User: The target is a DUF1963 domain-containing protein from Moraxella.

Target sequence: MTKKYLSFNKETPTQESILIGRKLQTGVYNVGGKELTLIFSIPVRSIKPLLVSLGFENIDNNLQKNISVYSFYDKKDYFLDFITYHGTDEEFLELVEKKNTQVLIDTDALAYNEDTFVISFNEQQCNSFFGDKPNFLQNENYEQLVNYNFLCQISANDLPDELQDLFYLNDAVGYIFLKNNLDSGIFFVQTT

Starting minibinder sequence: PATPEEVAEFFEDRIRAAAAGQLTERETIDLKREIKRYAFHAGFEPGDQKDLKAYIRENYGLP

This is the structural model for those sequences.
């Protein structure tokens, strides 16, 4: 499967729109009680052909749901380390145990506001895309990800100015992986 | 807040070792994380850390 490159556009969303932004009141918490920010909402029905071509299962049971990415976000804190995974067991275990990011298949969605952008597929190559394989920034074997399948990566440098701190640094890259049966996923960030 | 020069000087020996290939890949990743964390506590905004990274690359050869 080839990469489907992304563009980020300020336009009025529809119910089918793939959205990126910040929704601060989500009711989803990490282990320490910090409310996570909804940053990415992908209606399953909007990417069904892509999910089929990538070999995901259980798609039809989830057509009315979203793939929702929740992440630690705090303008006043150095939150980068809380969401980072560069291929070590220690980083993976902390990410999973602290739940500073969560990928859920649920009915939540980003609201249309000044921080919300619509994601479209685009022919112009960039470092933000669905499908193919992740372009990791660190040369590791990533064996902790064996039970997950790559969906999407988003480079903060490709984001609109309003969202370039979404992963703390504007040269950070976010990665979204899903379990094959679409019951959950994992999100993490890498930097150089 | 500190300057990029002041931050780089704090880590100078390890930065030069990394640029000279004397650190492992893991040690270099760890160094870069320590620099980012130190810079935050030294008053760098996220946008300012791009300038710090550029300063270190340009003056020490660490990408």
């Amino acid at each position: 499967m080839t990469k489907k490159y992304l563009s980020f556009n300020k336009e009025t969303p529809t119910q089918e729109s793939i959205l990126i932004g910040r929704k601060l009141q989500t009711g989803v918490y990490n282990v320490g009680g910090k409310e996570l920010t909804l940053i990415f909402s992908i209606p399953v029905r909007s990417i069904k052909p892509l999910l089929v071509s990538l070999g995901f299962e259980n798609i039809d049971n989830n057509l009315q749901k979203n793939i929702s990415v929740y992440s630690f976000y705090d303008k006043k804190d150095y939150f980068l380390d809380f969401i980072t995974y560069h291929g070590t067991d220690e980083e993976f275990l902390e990410l999973v145990e602290k739940k500073n990011t969560q990928v859920l298949i649920d009915t939540d969605a980003l609201a249309y506001n000044e921080d919300t952008f619509v994601i479209s597929f685009n022919e112009q190559q960039c470092n933000s895309f669905f499908g193919d394989k992740p372009n990791f920034l660190q040369n590791e074997n990533y064996e902790q990800l064996v039970n997950y399948n790559f969906l999407c990566q988003i480079s903060a440098n490709d984001l609109p100015d309003e969202l370039q701190d979404l992963f703390y640094l504007n040269d950070a890259v976010g990665y979204i992986f899903l379990k094959n049966n679409l019951d959950s996923g994992i999100f993490f960030v890498q930097t150089t | 807040p500190a300057t990029p020069e002041e931050v780089a000087e704090f880590f100078e020996d390890r930065i030069r070792a990394a640029a000279a290939g004397q650190l492992t890949e893991r040690e270099t990743i760890d160094l870069k994380r320590e620099i980012k964390r130190y810079a935050f506590h030294a008053g760098f905004e996220p946008g300012d850390q791009k300038d710090l990274k550029a300063y270190i690359r340009e003056n020490y050869g660490l990408p």

Expert: All the structures and changes in binding described here come from computation, not measurement.

User: The first step is p.Ile29Leu, in the binder's second helix, where isoleucine rests against the target's Gln138. What happens?

Expert: The design ranks higher and becomes the parent. Leu29 keeps the Gln138 contact and also meets the target's His86. Leucine is similarly hydrophobic but branches farther from the backbone, which probably helps it span both residues.

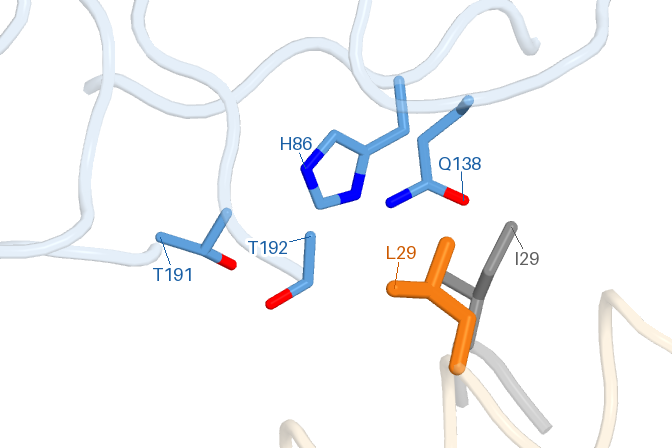
The p.Ile29Leu edit near target His86 and Gln138, with the old side chain gray, the new one orange and target residues blue. Each close-up shows one of several predicted models, with close polar atoms joined by dashes; the description keeps to bonds found in a majority of the models.

User: Next come p.Arg33Gln, p.Phe40His and p.His41Tyr, on the same helix. Arg33 forms salt bridges with the target's Asp81 and Glu91, Phe40 lies against its Asp77, Tyr78 and Tyr168, and His41 has no steady partner.

Expert: Together they come out ahead in the prediction and are carried forward. Gln33 trades the salt bridges for a hydrogen bond to target Thr191. His40 keeps the old ring's contacts and adds hydrogen bonds to Tyr168 and the Tyr78 backbone. Tyr41 leans on Tyr78 and hydrogen-bonds to Asp77. Rings bearing polar groups seem to suit this patch, though no edit can be credited alone.

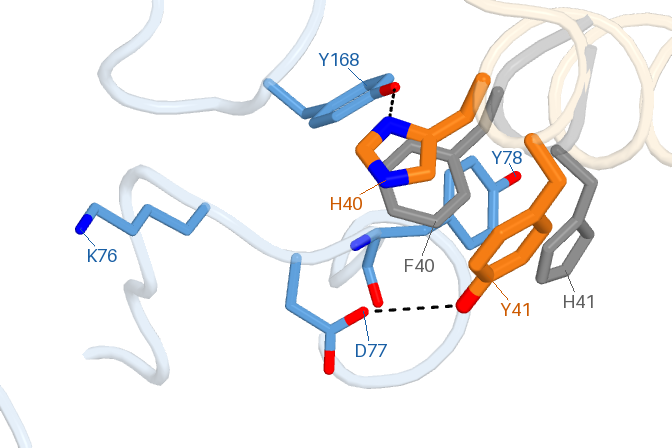
The p.Phe40His and p.His41Tyr edits beside target Asp77, Tyr78 and Tyr168.

User: What about p.Lys36Asn? This second-helix lysine touches the target's Leu169 and hydrogen-bonds to its Thr191 and the Thr192 backbone.

Expert: The predicted effect is negative, so the parent stays. Asn36 only grazes target Tyr78, Leu80, Leu169 and Thr191, while the binder's Gln33 switches its hydrogen bond from Thr191 to target His86. Asparagine is probably too short to replace a side chain that offers both a long hydrocarbon stem and a charged tip.

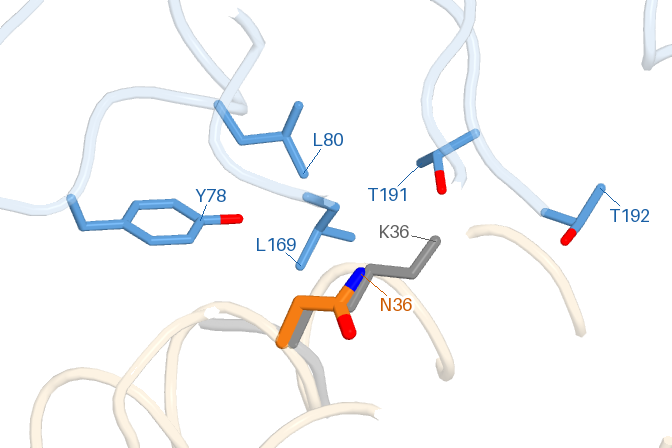
The p.Lys36Asn edit among target Tyr78, Leu169, Thr191 and Thr192.

User: And p.Phe44Tyr? It sits in a binder loop, with no steady contact to the target.

Expert: This variant is more likely to bind, by the model, and is the new parent. Tyr44 has no steady target contact either, although the binder's Lys53 now rests against target Thr192. The added hydroxyl might influence how the loop sets the neighboring helices, but the contacts offer no clear explanation.

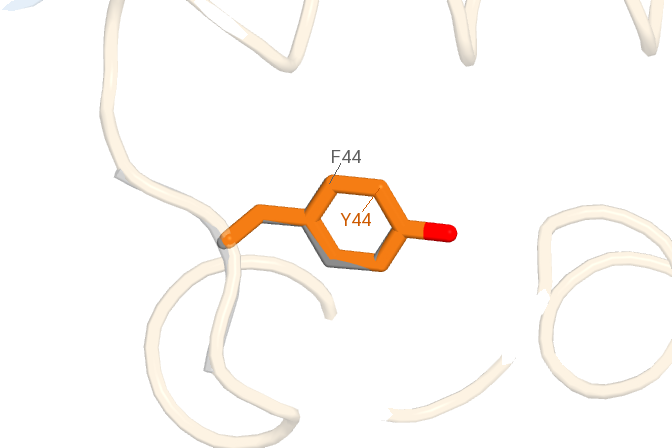
The p.Phe44Tyr edit, with no target residue near enough to be drawn.

User: How does p.Gln33Thr fare? In the current parent, Gln33 hydrogen-bonds to the target's Asp81 as well as Thr191.

Expert: It ranks lower and is dropped. Thr33 merely brushes target Tyr78 and Asp81, and the binder's Lys53 no longer nestles against Thr192. Threonine is polar too, but likely lacks the reach to link glutamine's partners, and its branching near the backbone is less comfortable in a helix.

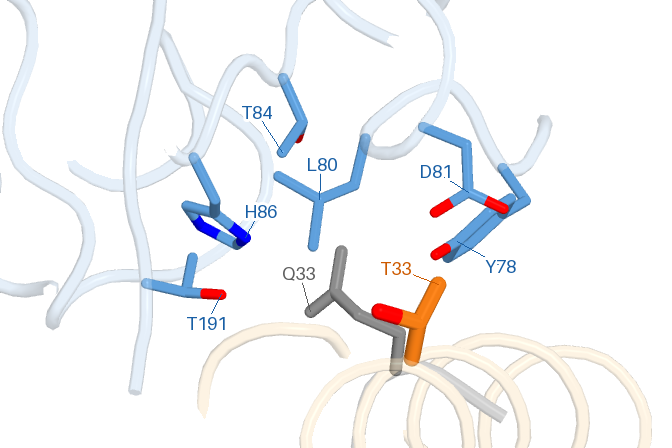
The p.Gln33Thr edit near target Tyr78, Asp81 and Thr191.

User: Now p.Phe10Ala, p.Glu25Ser and p.Lys36Asn. Phe10 in the first helix and Glu25 in the second have no steady target contacts, while Lys36 holds the target's Leu169, Thr191 and Thr192.

Expert: The combination comes out behind the parent in the prediction. Ala10 and Ser25 still find no steady partner, and Asn36 touches target Tyr78 and Leu169 without lysine's hydrogen bonds. The binder's Gly47 gains backbone hydrogen bonds with target Tyr168 and Asn170, but Gln33 loses its bonds and His40 lets go of the Tyr78 backbone. Losing lysine is a plausible cause, given the earlier step, though the other edits may contribute.

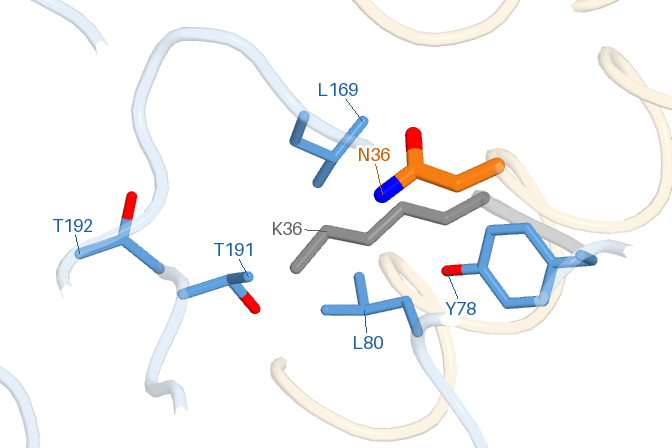
The p.Lys36Asn edit beside target Tyr78, Leu169, Thr191 and Thr192.

User: What of p.Leu29Ala, p.Lys36Gln and p.Lys53Ala? Leu29 touches the target's His86 and Gln138, and Lys36 its Leu169 and terminal threonines. Lys53, in the third helix, makes a salt bridge with target Asp171 and hydrogen-bonds to Thr192.

Expert: This design is far less likely to bind, by the model, and is discarded. It cannot be placed reliably on the target, so its contacts are unknown. Removing a hydrophobic contact along with both lysines that grip the target's chain end may leave too little to anchor it.

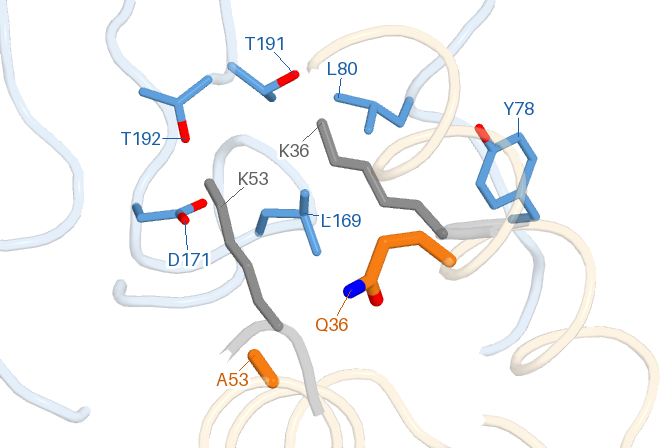
The p.Lys36Gln and p.Lys53Ala edits near target Leu169, Asp171, Thr191 and Thr192.

User: Take p.Arg26Leu, p.Leu29Met and p.Gln33Arg. Arg26, early in the second helix, forms salt bridges with the target's Glu91 and Glu140 and hydrogen-bonds to its His86 backbone. Leu29 meets His86 and Gln138, and Gln33 links Asp81 and Thr191.

Expert: The set is computed to be unfavorable, leaving the parent in place. Leu26 only lies against target Thr88, and Met29 keeps His86 but not Gln138. Arg33 makes a salt bridge with Asp81 but has no bond to Thr191, and the binder's Lys53 sits less snugly on Thr192. The new charge pair apparently cannot offset the combined losses.

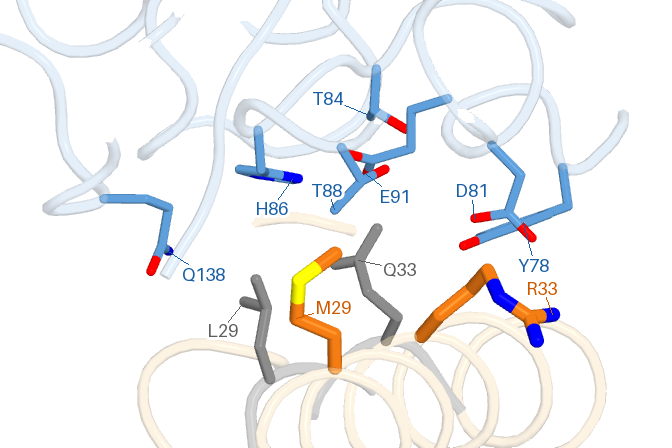
The p.Gln33Arg and p.Leu29Met edits near target Asp81, His86, Glu91 and Gln138.

User: Then p.Arg26Pro, p.Tyr41Leu and p.Lys53Leu? Arg26 pairs with the target's Glu91 and Glu140, Tyr41 engages its Asp77 and Tyr78, and Lys53 its Asp171 and Thr192.

Expert: The result ranks much lower, and the parent is kept. Pro26 touches target Thr88, while neither leucine makes a steady contact. The binder's Glu25 ends up near the like-charged target Glu140, and Gln33 loses its bond to Thr191. Each edit takes a polar partner away from an acidic target residue, which probably contributes to the fall.

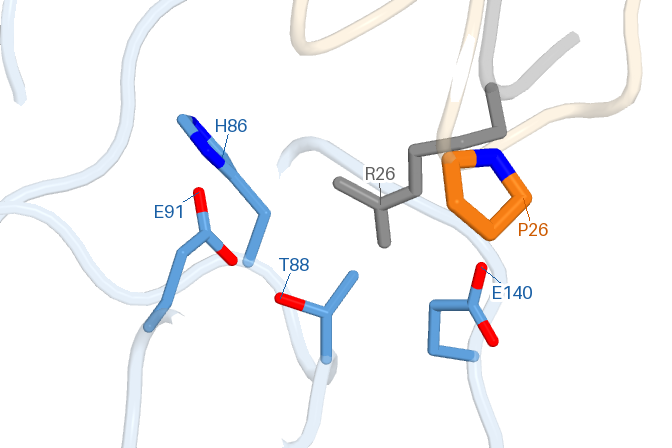
The p.Arg26Pro edit near target His86, Thr88, Glu91 and Glu140.

User: What does p.Gln49Met do? This third-helix glutamine rests against the target's Leu169.

Expert: Its predicted effect is strongly negative, so Gln49 stays. Met49 still touches Leu169, but the binder's Gln33 loses its bond to target Asp81, and Lys53 its close fit against Thr192. Methionine looks like a natural neighbor for leucine, and these small shifts do not readily explain so large a drop.

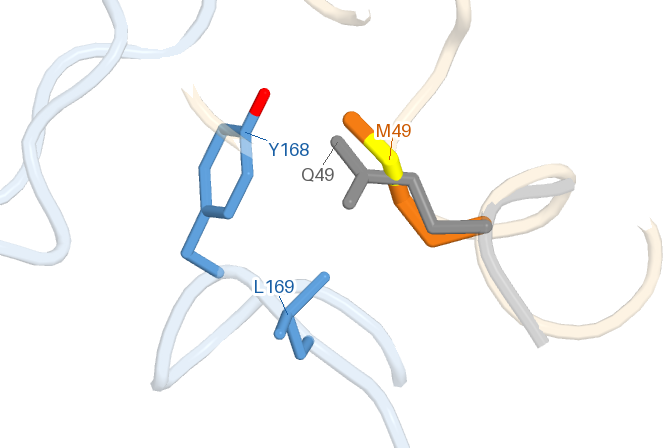
The p.Gln49Met edit beside target Tyr168 and Leu169.

User: Consider p.Arg26Ser, p.Tyr41Trp and p.Gln49Pro. Arg26 holds the target's Glu91, Glu140 and His86 backbone, Tyr41 its Asp77 and Tyr78, and Gln49 its Leu169.

Expert: The variant comes out far behind in the prediction and is set aside. The model finds no trustworthy arrangement for the complex. Serine cannot form arginine's salt bridges, tryptophan lacks tyrosine's hydroxyl, and proline may disturb the third helix. Any of these could be responsible.

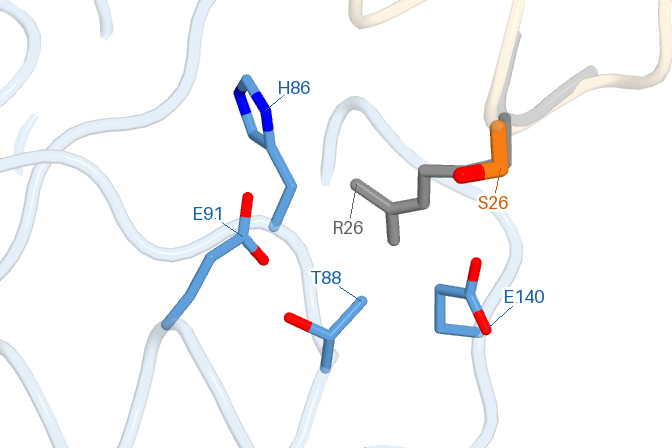
The p.Arg26Ser edit near target His86, Glu91 and Glu140, with the variant laid onto the parent's pose.

User: How about p.Lys36Asn alone, now in the parent carrying Tyr44? Lys36 still contacts the target's Leu169, Thr191 and Thr192.

Expert: Here it is computed to be highly unfavorable, and lysine is retained. Asn36 lies against target Tyr78 and Leu169 but bonds to neither threonine. Along the helix, Gln33, His40 and Tyr41 lose hydrogen bonds to the target's Asp81, Tyr78 backbone and Asp77, respectively. This suggests that Lys36 also helps hold its neighbors in position.

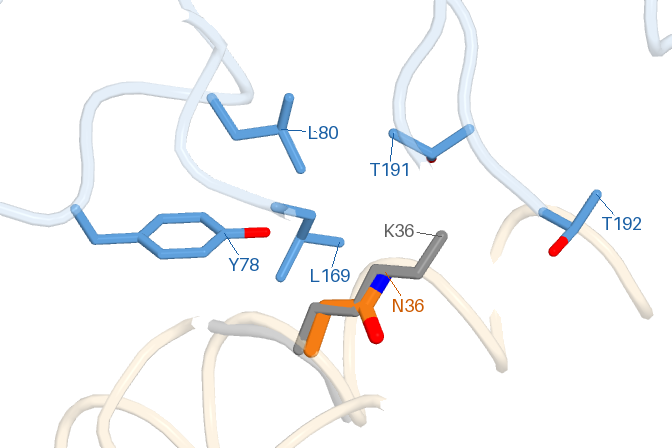
The p.Lys36Asn edit with target Tyr78, Leu80, Leu169, Thr191 and Thr192.

User: Next are p.Gln33His, p.Lys36Asn and p.His40Val. Gln33 links the target's Asp81 and Thr191, Lys36 holds Leu169 and the terminal threonines, and His40 engages Asp77, Tyr78 and Tyr168.

Expert: By the model, binding becomes much less likely, so the parent stands. His33 and Asn36 only skim the target, and Val40 touches Tyr78 and Tyr168 without hydrogen bonds. The binder's Tyr41 loses its contacts, and Lys53 its bond to the Thr192 side chain. The helix's polar network seems to unravel, though p.Lys36Asn alone already gives a large predicted loss.

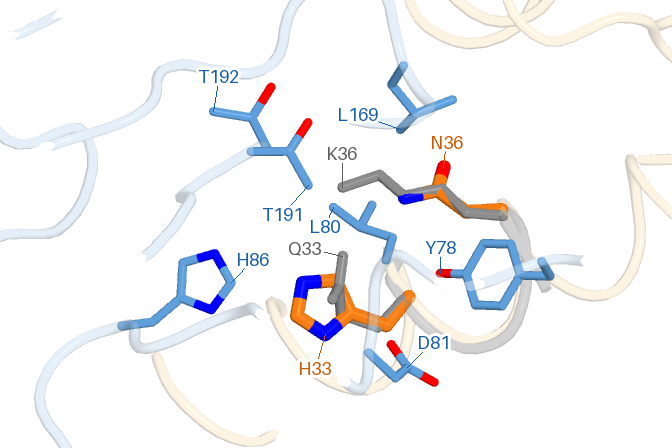
The p.Gln33His and p.Lys36Asn edits near target Tyr78, Asp81, Leu169 and Thr191.

User: What happens with p.Leu29Phe, p.Lys32Tyr and p.His40Asn? Leu29 meets the target's His86 and Gln138, Lys32 in the same helix just grazes its Thr192, and His40 sits against Asp77, Tyr78 and Tyr168.

Expert: This design ranks far below the parent and is not kept. Its position on the target is too uncertain to read contacts from. The new aromatic rings may crowd the interface, and asparagine lacks histidine's ring surface, but these possibilities cannot be separated.

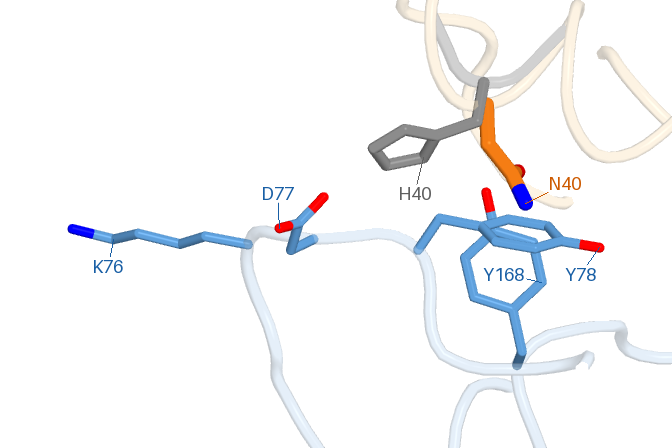
The p.His40Asn edit near target Asp77, Tyr78 and Tyr168, with the variant superposed on the parent's pose.

User: And p.Lys36Arg, p.His40Phe and p.Tyr41Arg? Lys36 hydrogen-bonds to the target's Thr191 and Thr192, His40 to its Tyr168 and Tyr78 backbone, and Tyr41 to its Asp77.

Expert: The predicted effect is sharply negative, and the parent is unchanged. Arg36 preserves lysine's contacts and adds target Tyr78. Phe40 lies against target Lys76, Asp77 and Tyr78 without hydrogen bonds, and Arg41 has no steady partner. The binder's Gln33 also loses its bonds, and Gln49 leaves Leu169. The contacts point toward positions 40 and 41 as the trouble, but arginine at 36 is not tested alone.

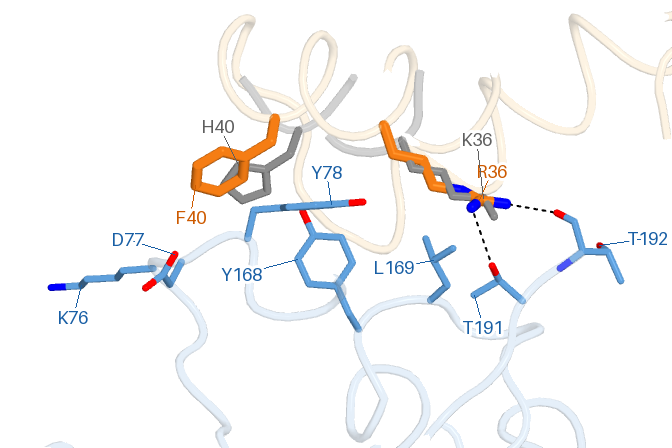
The p.Lys36Arg and p.His40Phe edits near target Asp77, Tyr78, Tyr168, Leu169 and Thr191.

User: What about p.Gln33Ala, p.Arg37Leu and p.Tyr41Phe? Gln33 bonds to the target's Asp81 and Thr191. Arg37, a helical turn along, rests on target Tyr78, as does Tyr41, which also bonds to Asp77.

Expert: They come out behind in the prediction and are left out. Ala33 scarcely reaches the target, Leu37 keeps the Tyr78 contact, and Phe41 has no steady partner. The binder's Gly47 gains backbone hydrogen bonds with target Tyr168 and Asn170, but Glu25 nears the like-charged Glu140 and Lys53 fits less closely on Thr192. Losing the amide at 33 and the hydroxyl at 41 plausibly outweighs the gain.

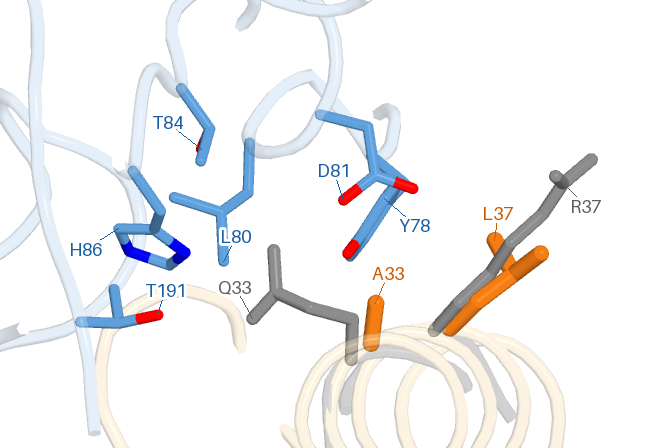
The p.Gln33Ala and p.Arg37Leu edits near target Tyr78, Asp81 and Thr191.

User: Which design is best overall, and what does this target want?

Expert: The best carries p.Ile29Leu, p.Arg33Gln, p.Phe40His, p.His41Tyr and p.Phe44Tyr. It ranks far higher than the start, and its interface is predicted with confidence.

Final sequence: PATPEEVAEFFEDRIRAAAAGQLTERETLDLKQEIKRYAHYAGYEPGDQKDLKAYIRENYGLP

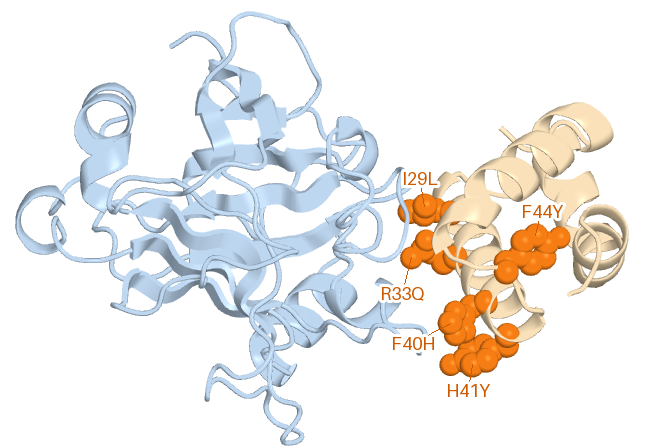
The whole final complex, with the target pale blue, the binder pale orange and side chains that differ from the start as orange spheres.

The predictions favor long polar side chains on the binder's second and third helices. Lys36 has the clearest support, lying along target Leu169 and bonding to Thr191 and Thr192, and Gln33 links target Asp81 and Thr191. Positive charges at Arg26 and Lys53 complement the target's Glu91, Glu140 and Asp171, while His40 and Tyr41 bring hydrogen-bonding rings to its Asp77, Tyr78 and Tyr168, though the evidence for these positions comes from combined edits. The model also prefers leucine at 29 against target His86 and Gln138 and, for less clear reasons, tyrosine at 44 and glutamine at 49.

The predictions argue against shortening the side chains at 33 and 36, removing the charges at 26 and 53, or stripping the polar groups from 40 and 41. They also caution against assuming that a more hydrophobic residue will help, even beside the target's Leu169.